Sequential substitutions in an antibody Fv modelled against a hemerythrin-like domain

The target is a putative hemerythrin-like metal-binding domain-containing protein from Alphaproteobacteria, and the binder is an antibody Fv with a heavy chain (H:) and a light chain (L:). Residues without a prefix belong to the target, and numbering runs sequentially along each chain as shown. Nothing here is measured: the structures are modelled, and each label rests on a structure prediction model's interface score, not on an assay.

Target: MTRLKWKDEYSVGDGEIDRQHQNLFSLIDRLEDHDLDASALAITFDKLDLYVGEHFADEEEKLIACNYDDLDAHIRQHNEFRDWLNTAKESFKSANEANMSIGSNVHDFLRDWLLSHILTADQAYKDWINK

Starting design: VH: EVKLLESGGGLVKPGGSLKLSCTASGIRVELYIMSWVRQIPEKRLEWVASITQDGSTDYPDSVAGRFTISRDNVRNILYLQMSSLRSEDTALYYCARGFDFDYWGQGTLVTVSS VL: DIVMTQAAFSNPVTLGTSASISCRSTKSLLESNGDGDLYWYLQKPGQSPQLLIYQVSKLASGVPNRFSSSGSGTDFTLRISRVEAEDVGVYYCAQQVGLSITFGGGTKLEIK

Backbone model:
Amino acid sequence: MTRLKWKDEYSVGDGEIDRQHQNLFSLIDRLEDHDLDASALAITFDKLDLYVGEHFADEEEKLIACNYDDLDAHIRQHNEFRDWLNTAKESFKSANEANMSIGSNVHDFLRDWLLSHILTADQAYKDWINK
Amino acid sequence: EVKLLESGGGLVKPGGSLKLSCTASGIRVELYIMSWVRQIPEKRLEWVASITQDGSTDYPDSVAGRFTISRDNVRNILYLQMSSLRSEDTALYYCARGFDFDYWGQGTLVTVSS
Amino acid sequence: DIVMTQAAFSNPVTLGTSASISCRSTKSLLESNGDGDLYWYLQKPGQSPQLLIYQVSKLASGVPNRFSSSGSGTDFTLRISRVEAEDVGVYYCAQQVGLSITFGGGTKLEIK
Repeated sequence: MTRLKWKDEYSVGDGEIDRQHQNLFSLIDRLEDHDLDASALAITFDKLDLYVGEHFADEEEKLIACNYDDLDAHIRQHNEFRDWLNTAKESFKSANEANMSIGSNVHDFLRDWLLSHILTADQAYKDWINK
Repeated sequence: EVKLLESGGGLVKPGGSLKLSCTASGIRVELYIMSWVRQIPEKRLEWVASITQDGSTDYPDSVAGRFTISRDNVRNILYLQMSSLRSEDTALYYCARGFDFDYWGQGTLVTVSS
Repeated sequence: DIVMTQAAFSNPVTLGTSASISCRSTKSLLESNGDGDLYWYLQKPGQSPQLLIYQVSKLASGVPNRFSSSGSGTDFTLRISRVEAEDVGVYYCAQQVGLSITFGGGTKLEIK
């Protein structure tokens, strides 16, 4: 599995948010780590959920502070991701016969969603938070 | 700006109880993992409690069953209820934000002495 | 039980030179089943601790790039190139497993 290499074009101009984005990709990449057993994968899901929650909170606070005009749509995208992530966590935990590694489809979806969000929705706020 | 301000420390006798508060501004406490960490004079930092966004809590064995972390989301306050206090609980108590403990308050001093 | 061991004092350094601070854990980060992480905190005189390093080697926001950290397993090292007067303080390593975190005893940076 090829890890996402950070590119300058992914930056939203805020150093802390940019580092948080890079950390989230690292956690997503661990979901396909072949050395992790089912217990470690469950823990990695829980860590990802906690980091995503804090990252979205930080980002939304910055958007509130600058009166970003598309805040509600941005929050809805965050909520949709959190809902999907929680569904994936619960499906993994409840599948006793499927105590197996996370499939590449789940990993690819999470990574692609986050990258698309950064390159579209997060880029849209870039000039608002960097004034 | 994130600010965390602890209060409620003081002198208490062994076996007594005390409730600490951490008043937050610039963030909502329910959106972050919130923790209490104590510092034994001059040296040691020791984690004593955490509460997650969904309300799950965790404690080290040294305080489990004696300390309870909680929060009031309306008033934006984190609490530490301490009971059955011992002399070894004497410390400066900080509240801290986040999985990475990226913001800390200034601490409130708890002294347990007969 | 996890024990994080640090020397109480660094080797004294001259301003503008490099310093290293070591940390050793009784529990390998590799044995944490994907759940472990390693942090460094700085407590300057009269201040609260501040986050310096997370995930073993990543700099927290606002931390100068003259700080770096490396290590794996049980042995970790914080390095400061070109030590400045503002770097004086106590450096704590910490290992997190789940929500549980264990701090080292702290290493005081000494400048001669």

The starting design sits mainly on helical target residues. In the heavy chain, H:L31 and H:Y32 (CDR1) lie against A57, while H:I33 and H:T52 (CDR2) cover L50. In CDR3, H:R97 forms a salt bridge with D58, H:F99 rests against K47, L50 and Y51, and H:D100 hydrogen-bonds to Y51. The light chain reaches I43 and K47 through L:D35, N23 through L:Y54 and L:K58, and E16 through L:S61. Each mutant below is compared with the incumbent, the best design so far, which at first is this one.

The first mutant carries H:Y32L in CDR1. Its computed binding goes down, and the starting design remains the incumbent. H:Y32 touches E54 and A57 and hydrogen-bonds to D58; the leucine is not placed with confidence. A likely reason is that leucine, though greasy enough for A57, cannot form a side-chain hydrogen bond to D58.

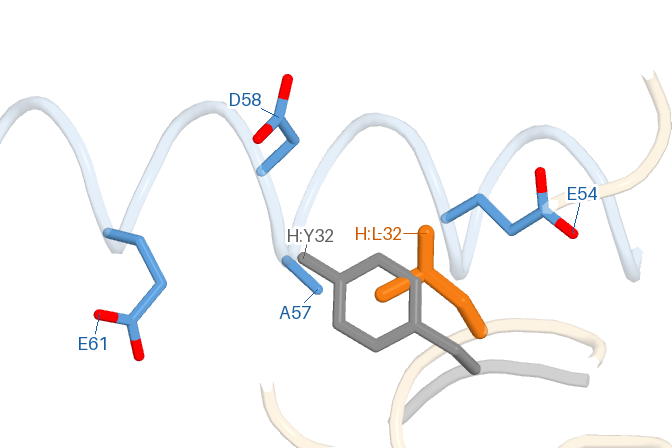
Close-up of H:Y32L, with the old side chain gray, the new one orange and target residues E54, A57, D58 and E61 blue. Dashes in these pictures mark polar contacts in a single prediction; the discussion ignores those that don't recur across predictions.

The next mutant pairs H:F99R in CDR3 with L:K58T in CDR2. Computed binding goes down again, so neither substitution is kept. H:F99 lies against K47, L50 and Y51, and its backbone hydrogen-bonds to E54; L:K58 hydrogen-bonds to N23 and S26. Neither replacement has a dependable modelled position. Arginine probably suits the surface of L50 and K47 poorly, being charged and of the same sign as K47, but the two effects cannot be separated.

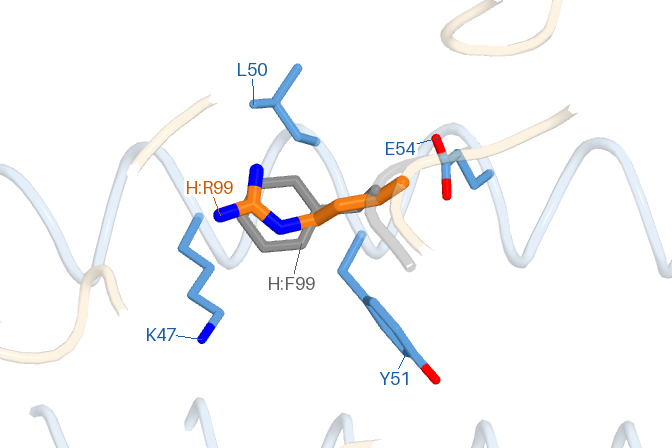
Close-up of H:F99R, with target residues K47, L50, Y51 and E54.

H:Y32H returns to the CDR1 tyrosine. This mutant also loses computed binding, and the incumbent stands. The contacts at stake are again those with E54, A57 and D58, and the model is unsure where the histidine goes. Histidine is polar and aromatic, so the inference is that its smaller ring does not replace tyrosine's combination of size and hydroxyl group.

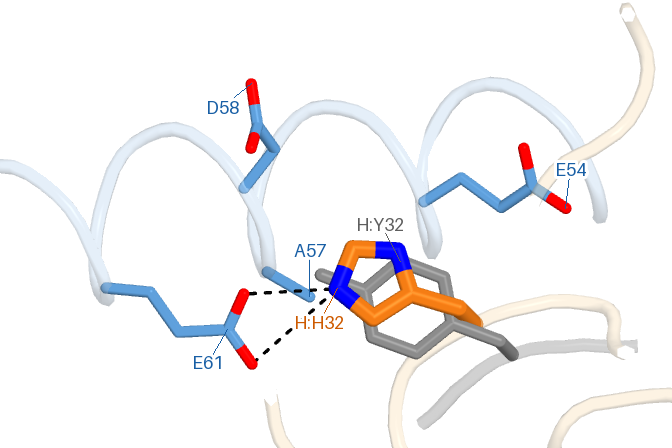
Close-up of H:Y32H, with target residues E54, A57, D58 and E61.

L:Y54I changes a light-chain framework residue just before CDR2. Computed binding goes up, and the mutant becomes the incumbent. The tyrosine both touches N23 and hydrogen-bonds to it; the isoleucine keeps the touch and gives up the hydrogen bond. That bond therefore seems dispensable, although the listed contacts do not show where the gain comes from.

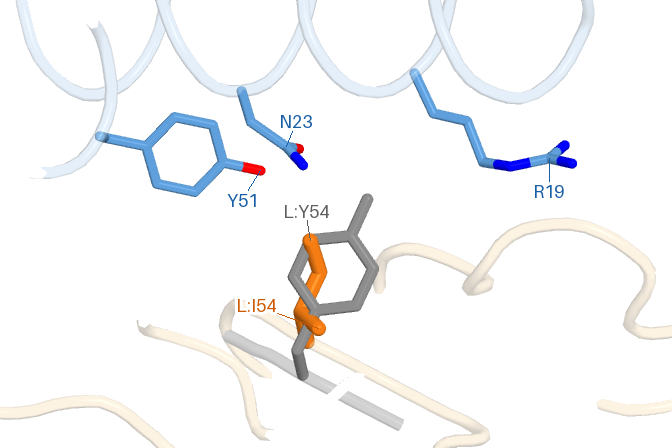
Close-up of L:Y54I, with target residues R19, N23 and Y51.

H:Y32R is built on that new incumbent. Computed binding falls sharply, and the substitution is dropped. The tyrosine now lies against E54, A57 and D58 and hydrogen-bonds to D58, through both its backbone and its side chain. No trustworthy position emerges for the arginine. Its positive charge might be expected to suit the acidic E54 and D58, so charge alone apparently cannot stand in for the tyrosine's aromatic ring and hydroxyl.

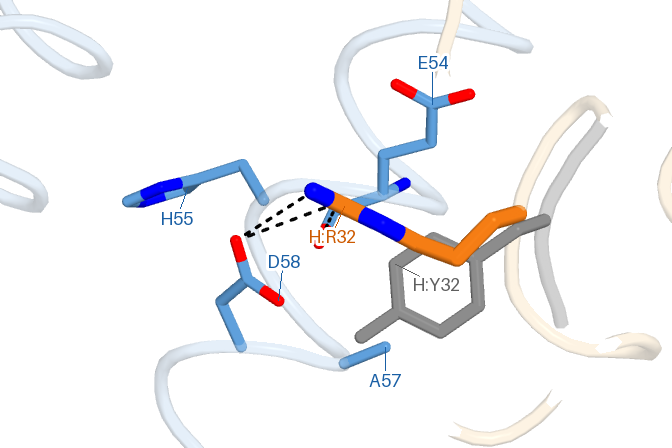
Close-up of H:Y32R, with target residues E54, H55, A57 and D58.

A triple mutant combines H:G98N+H:D100R in CDR3 with L:A60Y in CDR2. Computed binding drops by a wide margin, and all three are discarded. In the incumbent these residues make only light contact, with E54, Y51 and R19 respectively, and none of the replacements is confidently placed. All three side chains are larger than the originals, so crowding is a possible cause, but no single substitution can be blamed.

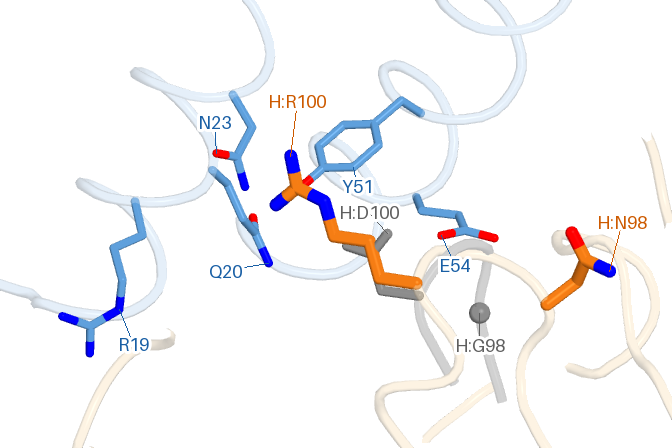
Close-up of H:D100R and H:G98N, with the mutant laid onto the earlier design's pose and target residues R19, Q20, N23, Y51 and E54 drawn.

Another triple mutant joins H:F99D to L:D35E in CDR1 and L:L59G in CDR2. Here too computed binding falls heavily, leaving the incumbent unchanged. H:F99 lies against K47 and Y51 with its backbone bonded to E54, L:D35 lies against I43 with its backbone bonded to K47, and L:L59 grazes R19. All three replacements lack a reliable pose. Aspartate offers no aromatic surface and brings negative charge near E54, which may contribute, though the shares remain unknown.

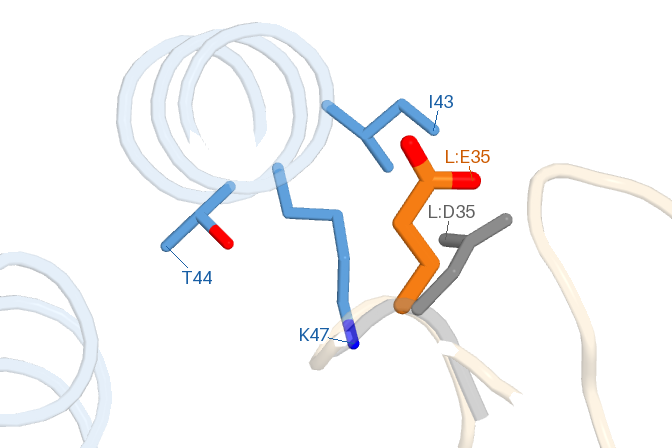
Close-up of L:D35E, with the mutant laid onto the earlier design's pose and target residues I43, T44 and K47 drawn.

H:D100V is a single substitution in CDR3. The mutant's computed binding goes down, and aspartate stays. H:D100 is only lightly in contact with Y51; the valine has no lasting contact with the target, and L:Q55 also loses its contact with N23. Valine's side chain cannot hydrogen-bond, which plausibly matters beside the polar hydroxyl of Y51.

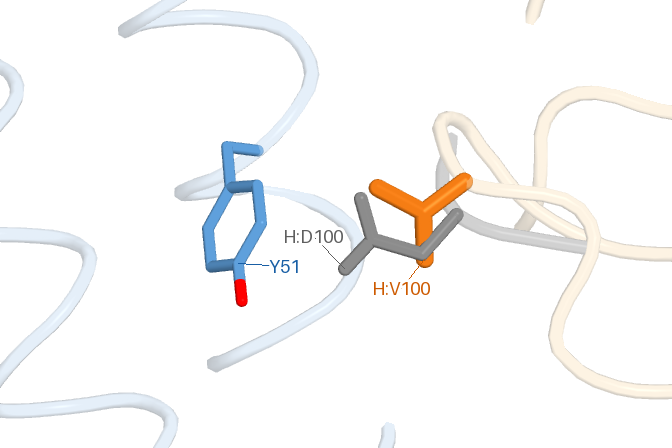
Close-up of H:D100V, with target residue Y51.

H:D58H+H:G98S alters CDR2 and CDR3 together. Computed binding goes up, and both substitutions are carried forward. Residue H:58 has no steady target contact before or after. At H:98, glycine only grazes E54, whereas serine hydrogen-bonds to it, as its added hydroxyl allows. Elsewhere L:D37 gains a salt bridge with R30, and L:S61 a hydrogen bond to R19. The pair shares the credit.

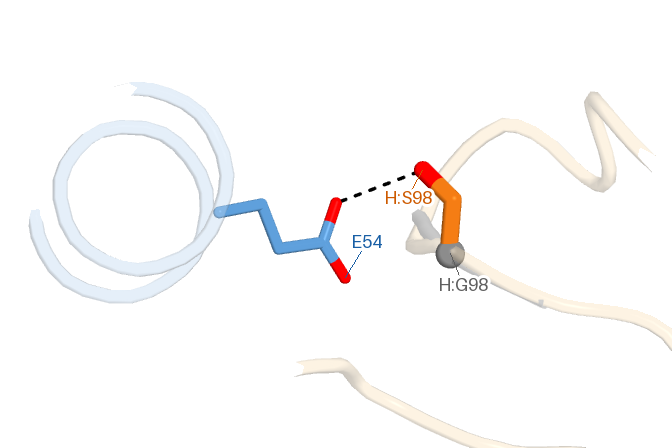
Close-up of H:G98S, with target residue E54.

L:E31W sits in light-chain CDR1. Computed binding goes up, and this mutant is the new incumbent. The glutamate has no steady contact, while the tryptophan lies against S26, L27 and R30. Its large aromatic surface is the likely reason. Nearby, L:S32 gains a backbone hydrogen bond to D33, and L:N33 reaches R3 and S26; the L:D37 bridge to R30 and the L:S61 bond to R19 disappear.

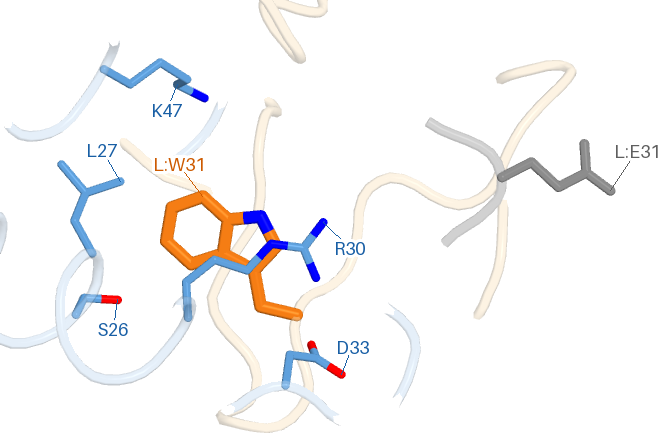
Close-up of L:E31W, with the old binder laid onto the new pose and target residues S26, L27, R30, D33 and K47 drawn.

L:D37G+L:V97M+L:L99S changes CDR1 once and CDR3 twice. Computed binding plunges, and the incumbent is retained. Before the change, L:D37 forms a salt bridge with K47, the backbone of L:V97 hydrogen-bonds to K47, and L:L99 lies against L50. Afterward none of the three is placed with confidence. Glycine cannot supply the negative charge and serine is less greasy than leucine, so both could hurt; the mutant does not say which does.

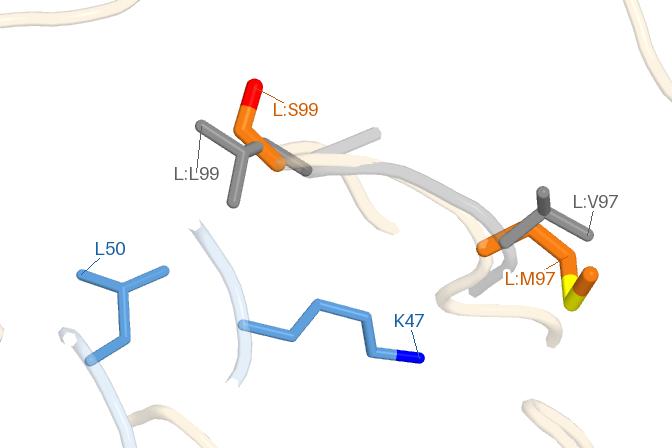
Close-up of L:V97M and L:L99S, with target residues K47 and L50.

H:F99Y makes a conservative change in CDR3. Computed binding is essentially unchanged, and the phenylalanine stays in the incumbent. Tyrosine keeps the contacts with K47 and Y51 and the backbone bond to E54, and adds contact with L50, while H:S98 loses its bond to E54. Both side chains are aromatic and similar in size, which fits the level result.

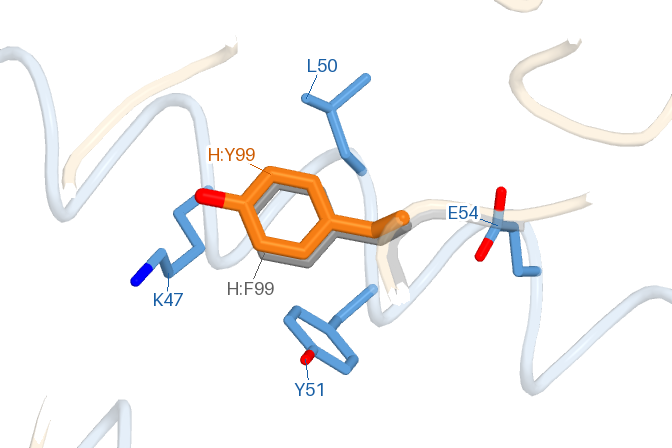
Close-up of H:F99Y, with target residues K47, L50, Y51 and E54.

H:S98G restores the original glycine in CDR3. Computed binding stays about level, so the serine remains. The hydrogen bond to E54 gives way to a light touch, evidently at little cost in this background. That suggests the bond is a minor contributor, without settling how H:D58H+H:G98S earns its gain.

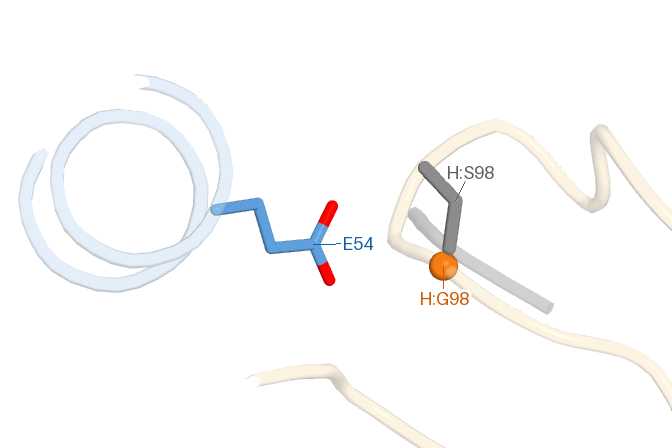
Close-up of H:S98G, with target residue E54.

H:I33V+H:F99Y+H:F101M combines one CDR1 substitution with two in CDR3. Computed binding goes up, and the mutant replaces the incumbent. Valine keeps the contact with L50 and the backbone bond to E54 but no longer lies against E54. Tyrosine again covers K47, L50 and Y51, and H:M101, like the phenylalanine before it, has no steady contact. L:K58 gains contact with N23; the H:S98 bond to E54 and the L:S32 backbone bond to D33 are lost. Since H:F99Y alone is neutral, the gain must involve the other substitutions or the combination, and the contacts do not show how.

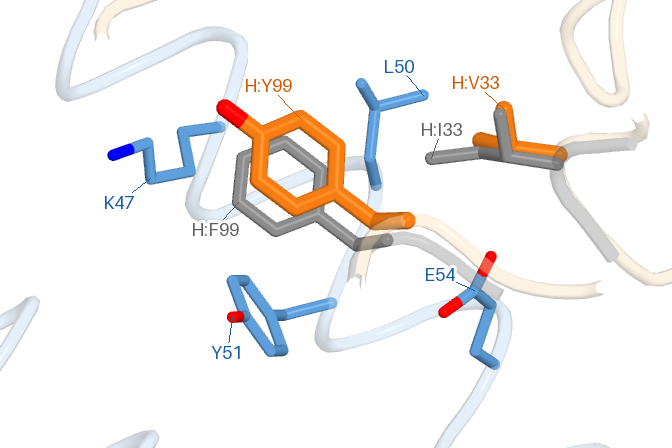
Close-up of H:F99Y and H:I33V, with target residues K47, L50, Y51 and E54.

This mutant is the overall best, with computed binding far above the starting design and a confidently predicted interface. It carries H:I33V+H:D58H+H:G98S+H:F99Y+H:F101M+L:E31W+L:Y54I. One blemish remains: H:D102 lies close to E16, which has the same charge.

Best design: VH: EVKLLESGGGLVKPGGSLKLSCTASGIRVELYVMSWVRQIPEKRLEWVASITQDGSTHYPDSVAGRFTISRDNVRNILYLQMSSLRSEDTALYYCARSYDMDYWGQGTLVTVSS VL: DIVMTQAAFSNPVTLGTSASISCRSTKSLLWSNGDGDLYWYLQKPGQSPQLLIIQVSKLASGVPNRFSSSGSGTDFTLRISRVEAEDVGVYYCAQQVGLSITFGGGTKLEIK

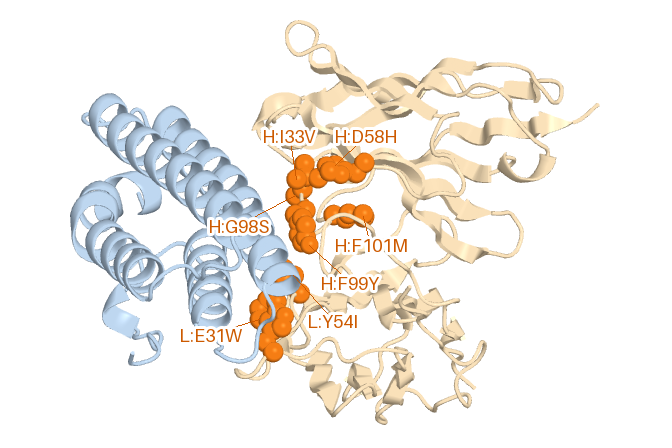
The whole final complex, with the target pale blue, the binder pale orange and the side chains that differ from the start shown as orange spheres.

For this target, the predictions favor a tyrosine at H:32, against E54, A57 and D58; leucine, histidine and arginine all do worse there. Position H:99 favors an aromatic residue over K47, L50 and Y51: phenylalanine and tyrosine are equivalent when compared alone, while arginine and aspartate appear only in losing combinations. Aspartate is favored at H:100 beside Y51, since valine alone lowers computed binding. At H:98, glycine and serine perform alike. H:33 accepts isoleucine or valine over L50. On the light chain, a large aromatic residue at L:31 is favored over S26, L27 and R30, and isoleucine over tyrosine at L:54 near N23. The acid at L:37, facing K47, and the leucine at L:99, facing L50, look worth keeping, though they are tested only together. H:R97, paired with D58, is never varied. What to avoid, on these predictions, is giving up the aromatic surface at H:32 or the polar side chain at H:100, and, more tentatively, placing a charge at H:99.